# A nanobody against a MazF family protein

The target was a MazF family transcriptional regulator from candidate division MSBL1: MPYTRGEVVWGPEPFKSVVRPRPWVVLSNEKHPFHGEEYLAATLTTTKRKEVIEIKEEHWIEGGAPKKSYVAPWVIITLKHGDIQEKIGKLKLDFLEKVVEDLKSYISRKND

The starting nanobody was: EVQLVESGGGLVQAGGSLRLSCVASGIIISNKQYAWYRQPPGNERDWVATIFKSFTEYADSVKGRFTVSRDNAKNTLYLQMNSLEPEDTATYYCWDGKNRIWGQGTLVTVSS

The two are predicted to dock like this:
Amino acid sequence: MPYTRGEVVWGPEPFKSVVRPRPWVVLSNEKHPFHGEEYLAATLTTTKRKEVIEIKEEHWIEGGAPKKSYVAPWVIITLKHGDIQEKIGKLKLDFLEKVVEDLKSYISRKND
Amino acid sequence: EVQLVESGGGLVQAGGSLRLSCVASGIIISNKQYAWYRQPPGNERDWVATIFKSFTEYADSVKGRFTVSRDNAKNTLYLQMNSLEPEDTATYYCWDGKNRIWGQGTLVTVSS
Repeated sequence: MPYTRGEVVWGPEPFKSVVRPRPWVVLSNEKHPFHGEEYLAATLTTTKRKEVIEIKEEHWIEGGAPKKSYVAPWVIITLKHGDIQEKIGKLKLDFLEKVVEDLKSYISRKND
Repeated sequence: EVQLVESGGGLVQAGGSLRLSCVASGIIISNKQYAWYRQPPGNERDWVATIFKSFTEYADSVKGRFTVSRDNAKNTLYLQMNSLEPEDTATYYCWDGKNRIWGQGTLVTVSS
């Protein structure tokens, strides 16, 4: 069963070979060429800095994170379905609009 | 009907140990995400420990002294607290991340 946009999942750390999972929010939808097998996802972090987007209690539809968490919209990875360990919860889609807008600002320009 | 009930709190002298229990009813304790928090008198609720599958993580202030575990047969989460210090005085809560449910809390008082 494919994961959907806004779902927060425990997935692998991309630069370590250890089995320490970390949370990721699924950004991709069914138009992804490998939807159901692969997903584009942004990381959640507990490290505050001005570029991250705070996740507040009202942003959760389901579940939640144990520590105050933020989305880092520039940390994007392809997650494989088989590497996802568990769903933690789901974030509101209007919250994700901010994440997507910030991500776009890092990779596209209005006047290119 | 879904409840988490903490127990095992009480008065203990510094250097002592306590084991807290969190018994679930209406749900089955599983390999999903669970956590312990504590709320010192007059302060905000602080994260203490998380357990998810075989992964555990601890706040720096309790590392090496506290151990979170679960016993699926007893439908119970545990927090083993060793080498207790007066600053560990708090009401301790367990949390089920998937269902967004808190327990009622159990008071731990550590005297010097």

The site combined target strands, carrying W10, P21 and Q85 to G89, with a loop running from W60 to K67 and a helix bearing E57. Numbering is sequential along each chain and follows no antibody scheme. Nothing here was measured at the bench: structures and effects on binding alike came from computation. Each mutant was built on and compared with the best design so far, which we'll call the reference.

## CDR3 and the surrounding loops

We begin with R to K at position 100, in CDR3, which was computed to be unfavorable. The arginine had formed a salt bridge with target E57 and hydrogen bonds to the target backbone at W60 and I61. Lysine kept the charge but offered fewer hydrogen-bond donors, perhaps too few in this setting, and the mutant could not be placed reliably.

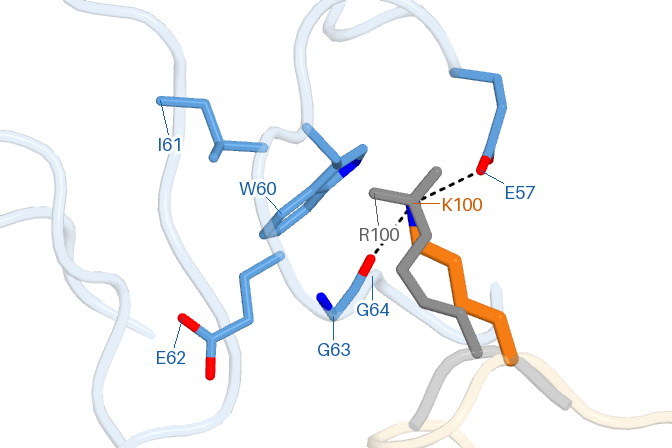
R to K at position 100, with the old side chain gray, the new one orange, and target E57 and W60 to G64 blue. The close-ups each come from a single predicted structure, whose polar contacts are dashed; the text follows the consensus of the predictions, so the two can differ.

Next came Q to Y at position 33, F to Q at 55, W to L at 95 and G to Y at 97, together computed to be strongly unfavorable. Binder Q33 and W95 had rested against target P66, and F55 against target P21. The mutant shrank two aromatic side chains while enlarging other residues, so lost packing and crowding were both plausible.

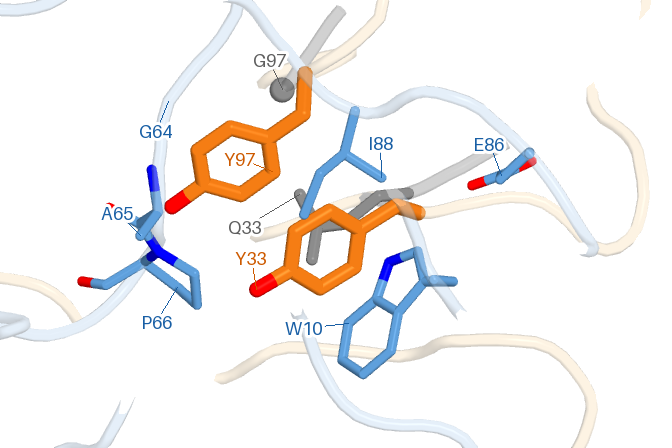
Q to Y at position 33 and G to Y at 97, near target W10, P66 and I88.

K to R at position 53, E to L at 57, G to Y at 97 and K to T at 98 gave a very unfavorable prediction. Binder E57, in CDR2, had paired with target R20 and K67, which uncharged leucine could not do. That loss could not be separated from the other substitutions.

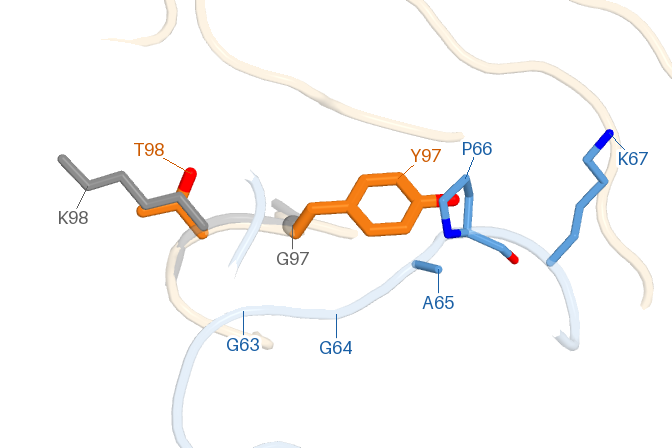
G to Y at position 97 and K to T at 98, laid onto the reference pose beside target G63 to K67.

On its own, G to V at position 97 was computed to be highly unfavorable. This CDR3 glycine had only grazed target G63, G64 and I88. Light contact need not mean spare room, and a branched side chain may have held the two loops apart.

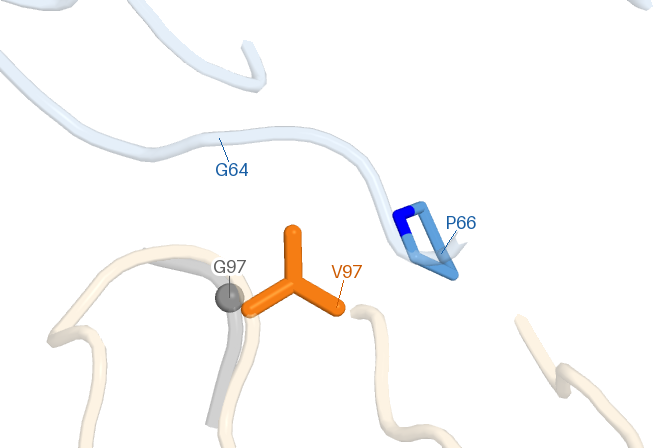
G to V at position 97, with target G64 and P66.

With G to N at position 97, the computed effect was again strongly unfavorable, and no dependable complex emerged. A polar residue fared as poorly as a greasy one, suggesting a problem of size or backbone shape.

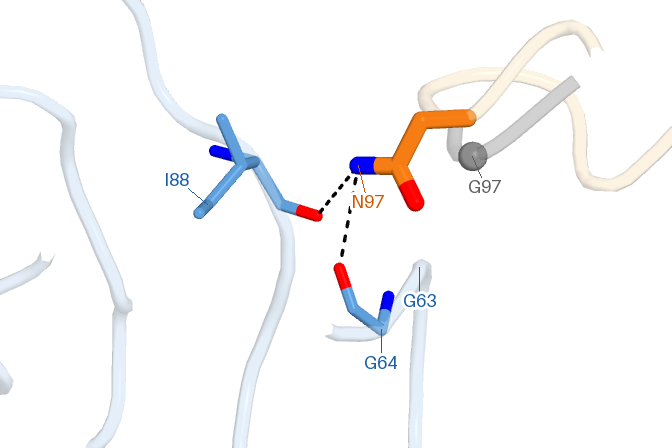
G to N at position 97, with target G63, G64 and I88.

## The strand face and the loop beside it

A mutant combining K to R at position 32, Q to L at 33, F to N at 52 and K to L at 53 was computed to be unfavorable. In CDR1, Q33 had hydrogen-bonded to the backbone of target G64, while F52, in CDR2, had covered target W10, Q85 and E86. Giving up both that amide and that ring may have contributed.

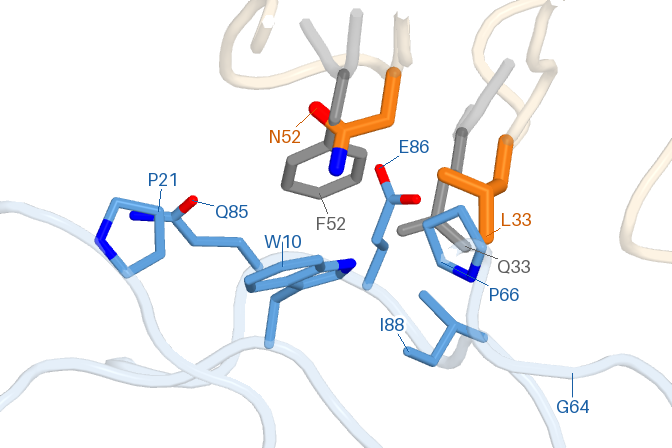
Q to L at position 33 and F to N at 52, near target W10, G64 and E86.

For K to R at position 32, F to W at 52, G to A at 97 and R to I at 100, the prediction was sharply unfavorable. Arginine could in principle have preserved the salt bridge from K32 to target E86, but isoleucine had no charge to offer target E57. The added bulk elsewhere was also suspect.

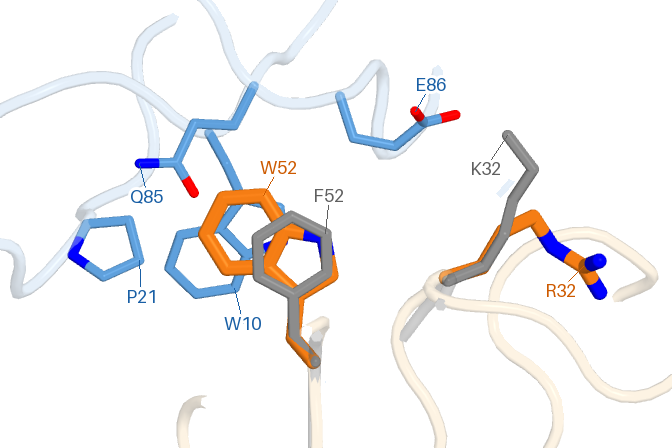
F to W at position 52 and K to R at 32, overlaid on the reference pose near target W10 and E86.

K to F at position 32, E to G at 57, W to F at 95 and R to F at 100 were jointly computed to be very unfavorable. Binder K32, E57 and R100 had each met an opposite charge on the target, and stripping out those salt bridges together probably mattered.

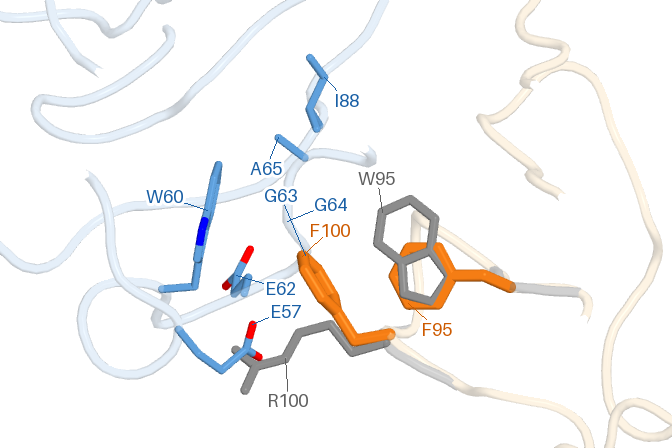
R to F at position 100 and W to F at 95, set onto the reference pose by target E57, W60 and A65.

Taken alone, R to L at position 100 came out strongly unfavorable in the calculation. Leucine could neither pair with target E57 nor donate side-chain hydrogen bonds to the loop. It fared worse than lysine had, pointing to a role for positive charge.

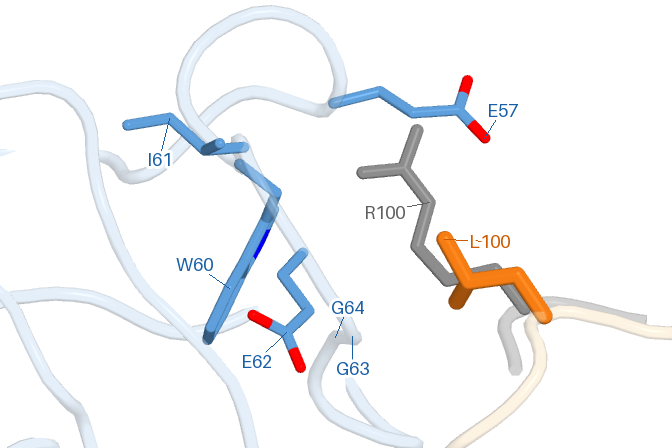
R to L at position 100, with target E57 and W60 to G64.

G to A at position 97 was computed to be unfavorable, though less severely than valine or asparagine. Apparently even a methyl group was hard to accommodate where the glycine had approached target G64.

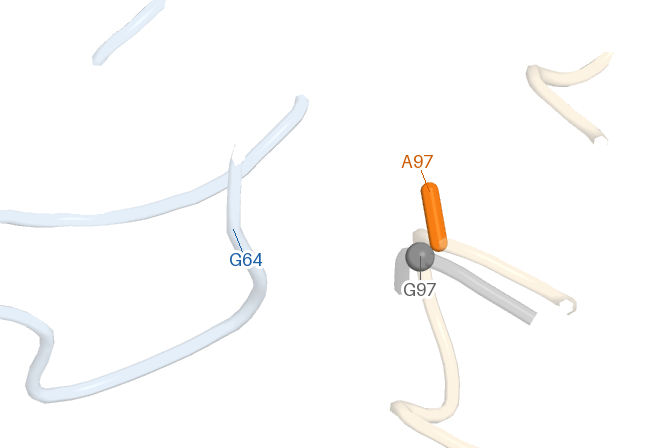
G to A at position 97, beside target G64.

## Around target P66 and K67

The set of A to R at position 35, F to E at 52, K to N at 53 and R to Y at 100 drew a heavily unfavorable prediction. It put charges where A35 had skimmed target P66 and F52 had met target W10, both nonpolar partners, and it removed the charge facing target E57. Any of these could have hurt.

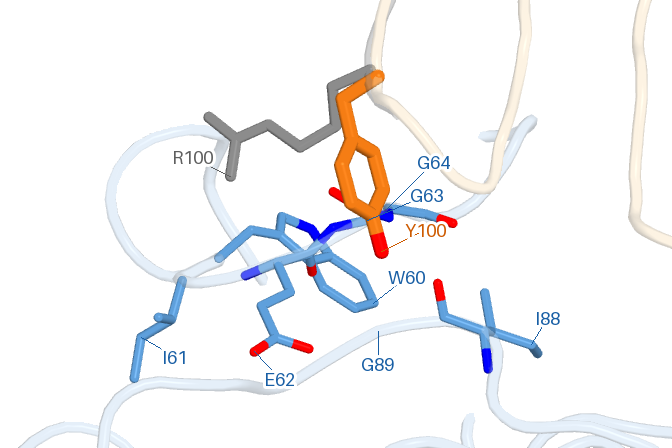
R to Y at position 100, laid onto the reference pose near target W60 to G64 and I88.

By itself, E to T at position 57 was computed to be strongly unfavorable. The binder's glutamate had bridged target R20 and K67, and short, neutral threonine presumably could not satisfy that basic patch.

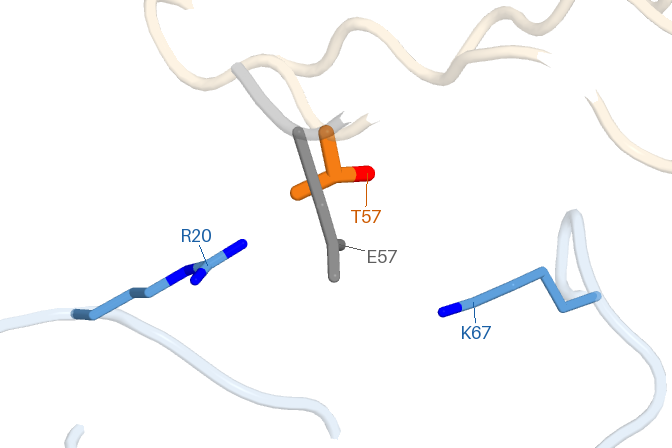
E to T at binder position 57, with target R20 and K67.

A to G at position 35, in CDR1, also had a large unfavorable computed effect. The alanine's faint contact with target P66 did not explain this. Glycine might have loosened the nanobody's own structure.

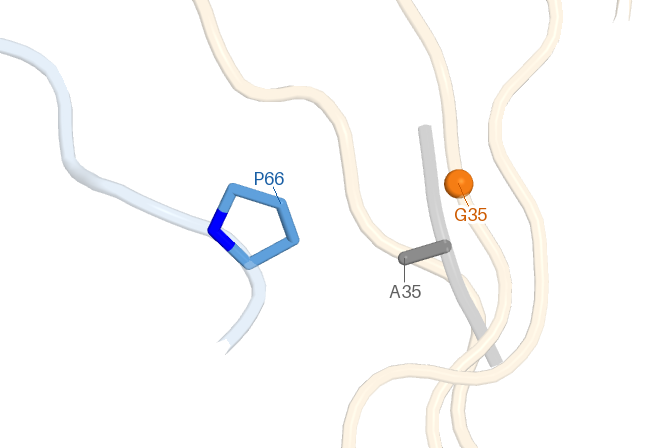
A to G at position 35, beside target P66.

## Around target E86 and W10

Then came N to R at position 31, K to W at 32, F to I at 52 and R to K at 100, together computed to be strongly favorable. This mutant became the reference, and all four substitutions were carried forward.

In CDR1, N31 had lacked a steady partner, whereas R31 took over the salt bridge to target E86 from K32. The broad ring of W32 lay against target E62, K87 and I88, and its backbone hydrogen-bonded to E86. In CDR2, I52 kept target W10 and E86 but exchanged Q85 for the nonpolar I88. K100 retained the salt bridge to target E57, while its hydrogen bond went to the target backbone at G63 instead of W60 and I61.

Unchanged residues shifted too. Binder K53 reached target E86, F55 reached target W10, and K98 made a main-chain hydrogen bond with target G63. Meanwhile binder Q33, E57 and W95 lost target W10, R20 and G64, respectively. Moving the charge along CDR1 may have freed position 32 for packing, but no single substitution could be credited. Remember that K100 alone had been unfavorable.

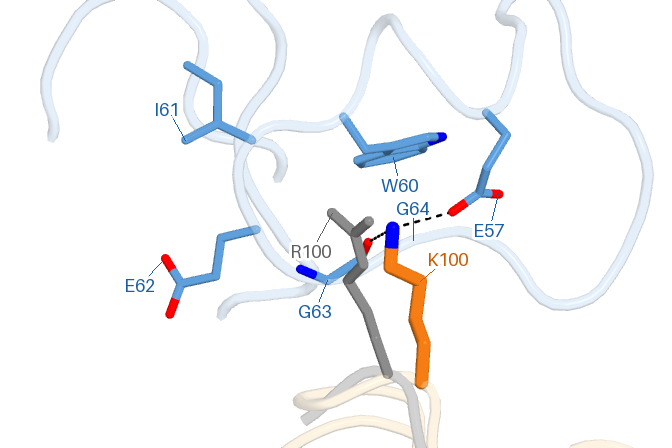
R to K at position 100, with target E57 and the W60 to G64 stretch.

On this reference, R to N at position 31, I to F at 52, F to Y at 55 and N to K at 99 were computed to be very unfavorable. The two reversions removed the arginine paired with target E86 and the isoleucine touching target I88. W32 and K100 may have depended on them, though the other substitutions clouded that reading.

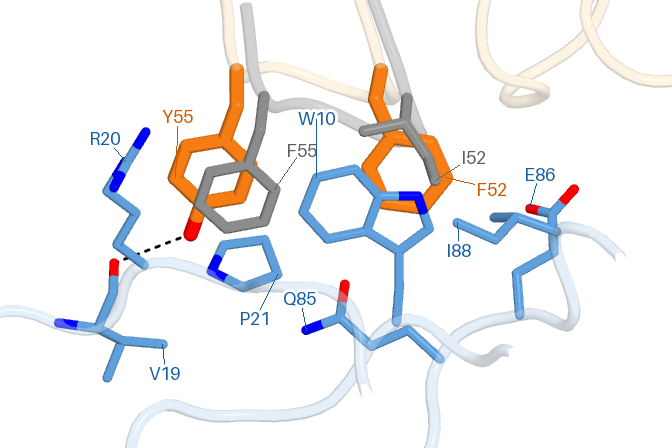
I to F at position 52 and F to Y at 55, near target W10, P21 and I88.

W to M at position 32, K to N at 53, F to Y at 55 and T to Y at 56 likewise produced a strongly unfavorable prediction. Flexible methionine probably could not cover target E62, K87 and I88 as tryptophan had, although there was no trustworthy structure in which to check.

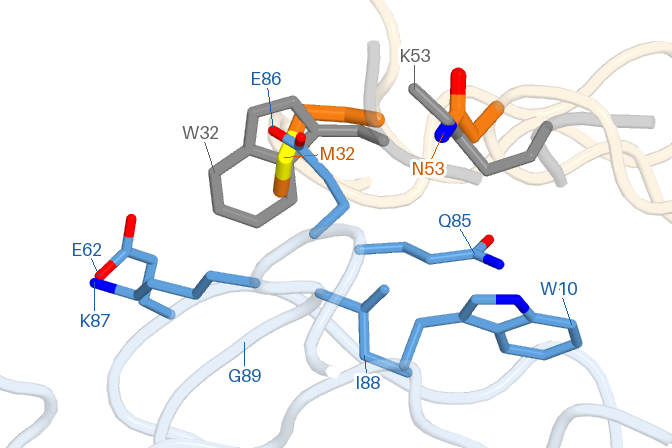
W to M at position 32 and K to N at 53, near target E62 and Q85 to G89.

K to S at position 53 was computed to be favorable, and serine stayed in the new reference. The lysine had leaned on target Q85 and E86, whereas serine hydrogen-bonded to Q85. A short hydroxyl side chain may have suited this spot better than a long, mobile one.

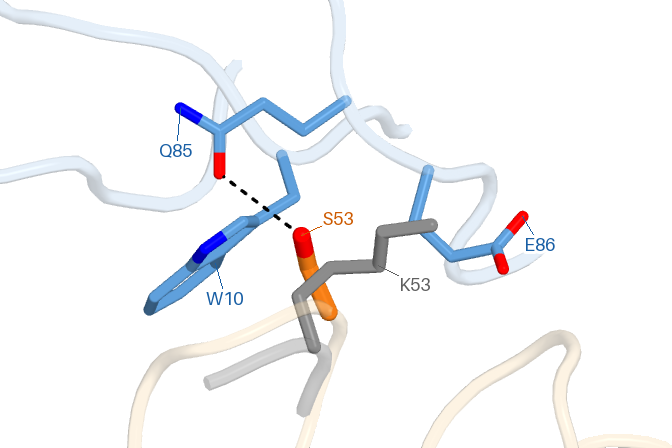
K to S at position 53, with target W10, Q85 and E86.

For F to Y at position 55, the computed effect was about neutral, so the reference kept phenylalanine. F55 had touched target W10 and P21, while tyrosine held only W10, and its hydroxyl brought no evident gain.

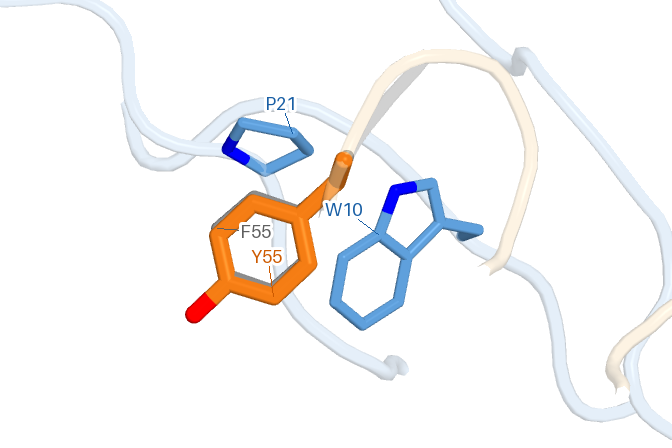
F to Y at position 55, with target W10 and P21.

## The target's G63 and G64

G to N at position 97, now on the updated reference, was computed to be strongly unfavorable. Here the glycine had shared a main-chain hydrogen bond with target G64. So close an approach likely left little room for a side chain, in line with the earlier mutants at this position.

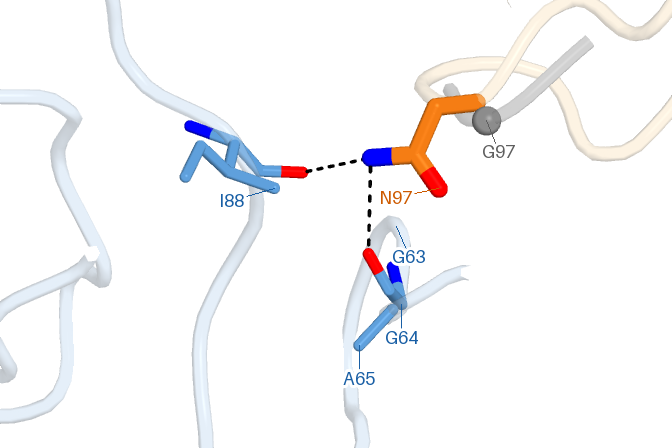
G to N at position 97, with target G63 to A65 and I88.

## What the target wanted

The best design carried R31, W32, I52, S53 and K100, and was computed to be far more favorable than the start, with a confidently predicted interface: EVQLVESGGGLVQAGGSLRLSCVASGIIISRWQYAWYRQPPGNERDWVATIISSFTEYADSVKGRFTVSRDNAKNTLYLQMNSLEPEDTATYYCWDGKNKIWGQGTLVTVSS

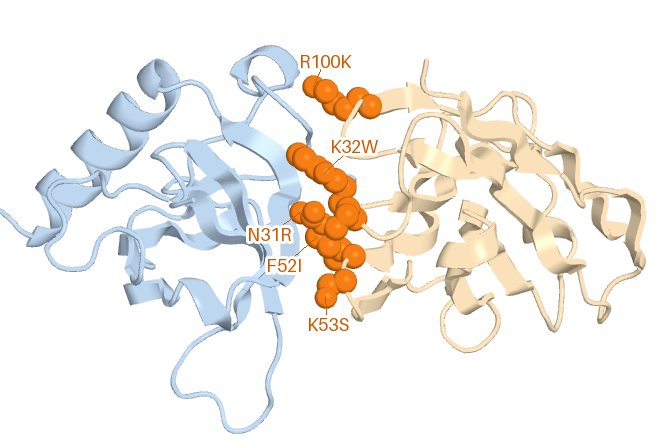
The final complex, with the target pale blue, the binder pale orange and the side chains that differ from the start as orange spheres.

On the target's strands, the predictions favored a combination: arginine at binder position 31 facing E86, tryptophan at 32 over K87 and I88, and isoleucine at 52 against W10 and I88. They preferred serine at 53 for target Q85, and accepted either phenylalanine or tyrosine at 55 against target W10.

Along the target's loop, binder Q33, Y37, T50 and W95 surrounded P66, and W47 met K67. The predictions favored an acid at binder position 57 for target K67, and a positive charge at 100 for target E57, with lysine succeeding only alongside other substitutions. They argued against neutralizing either charge, trimming A35 to glycine, or adding a side chain at G97, where the two backbones met.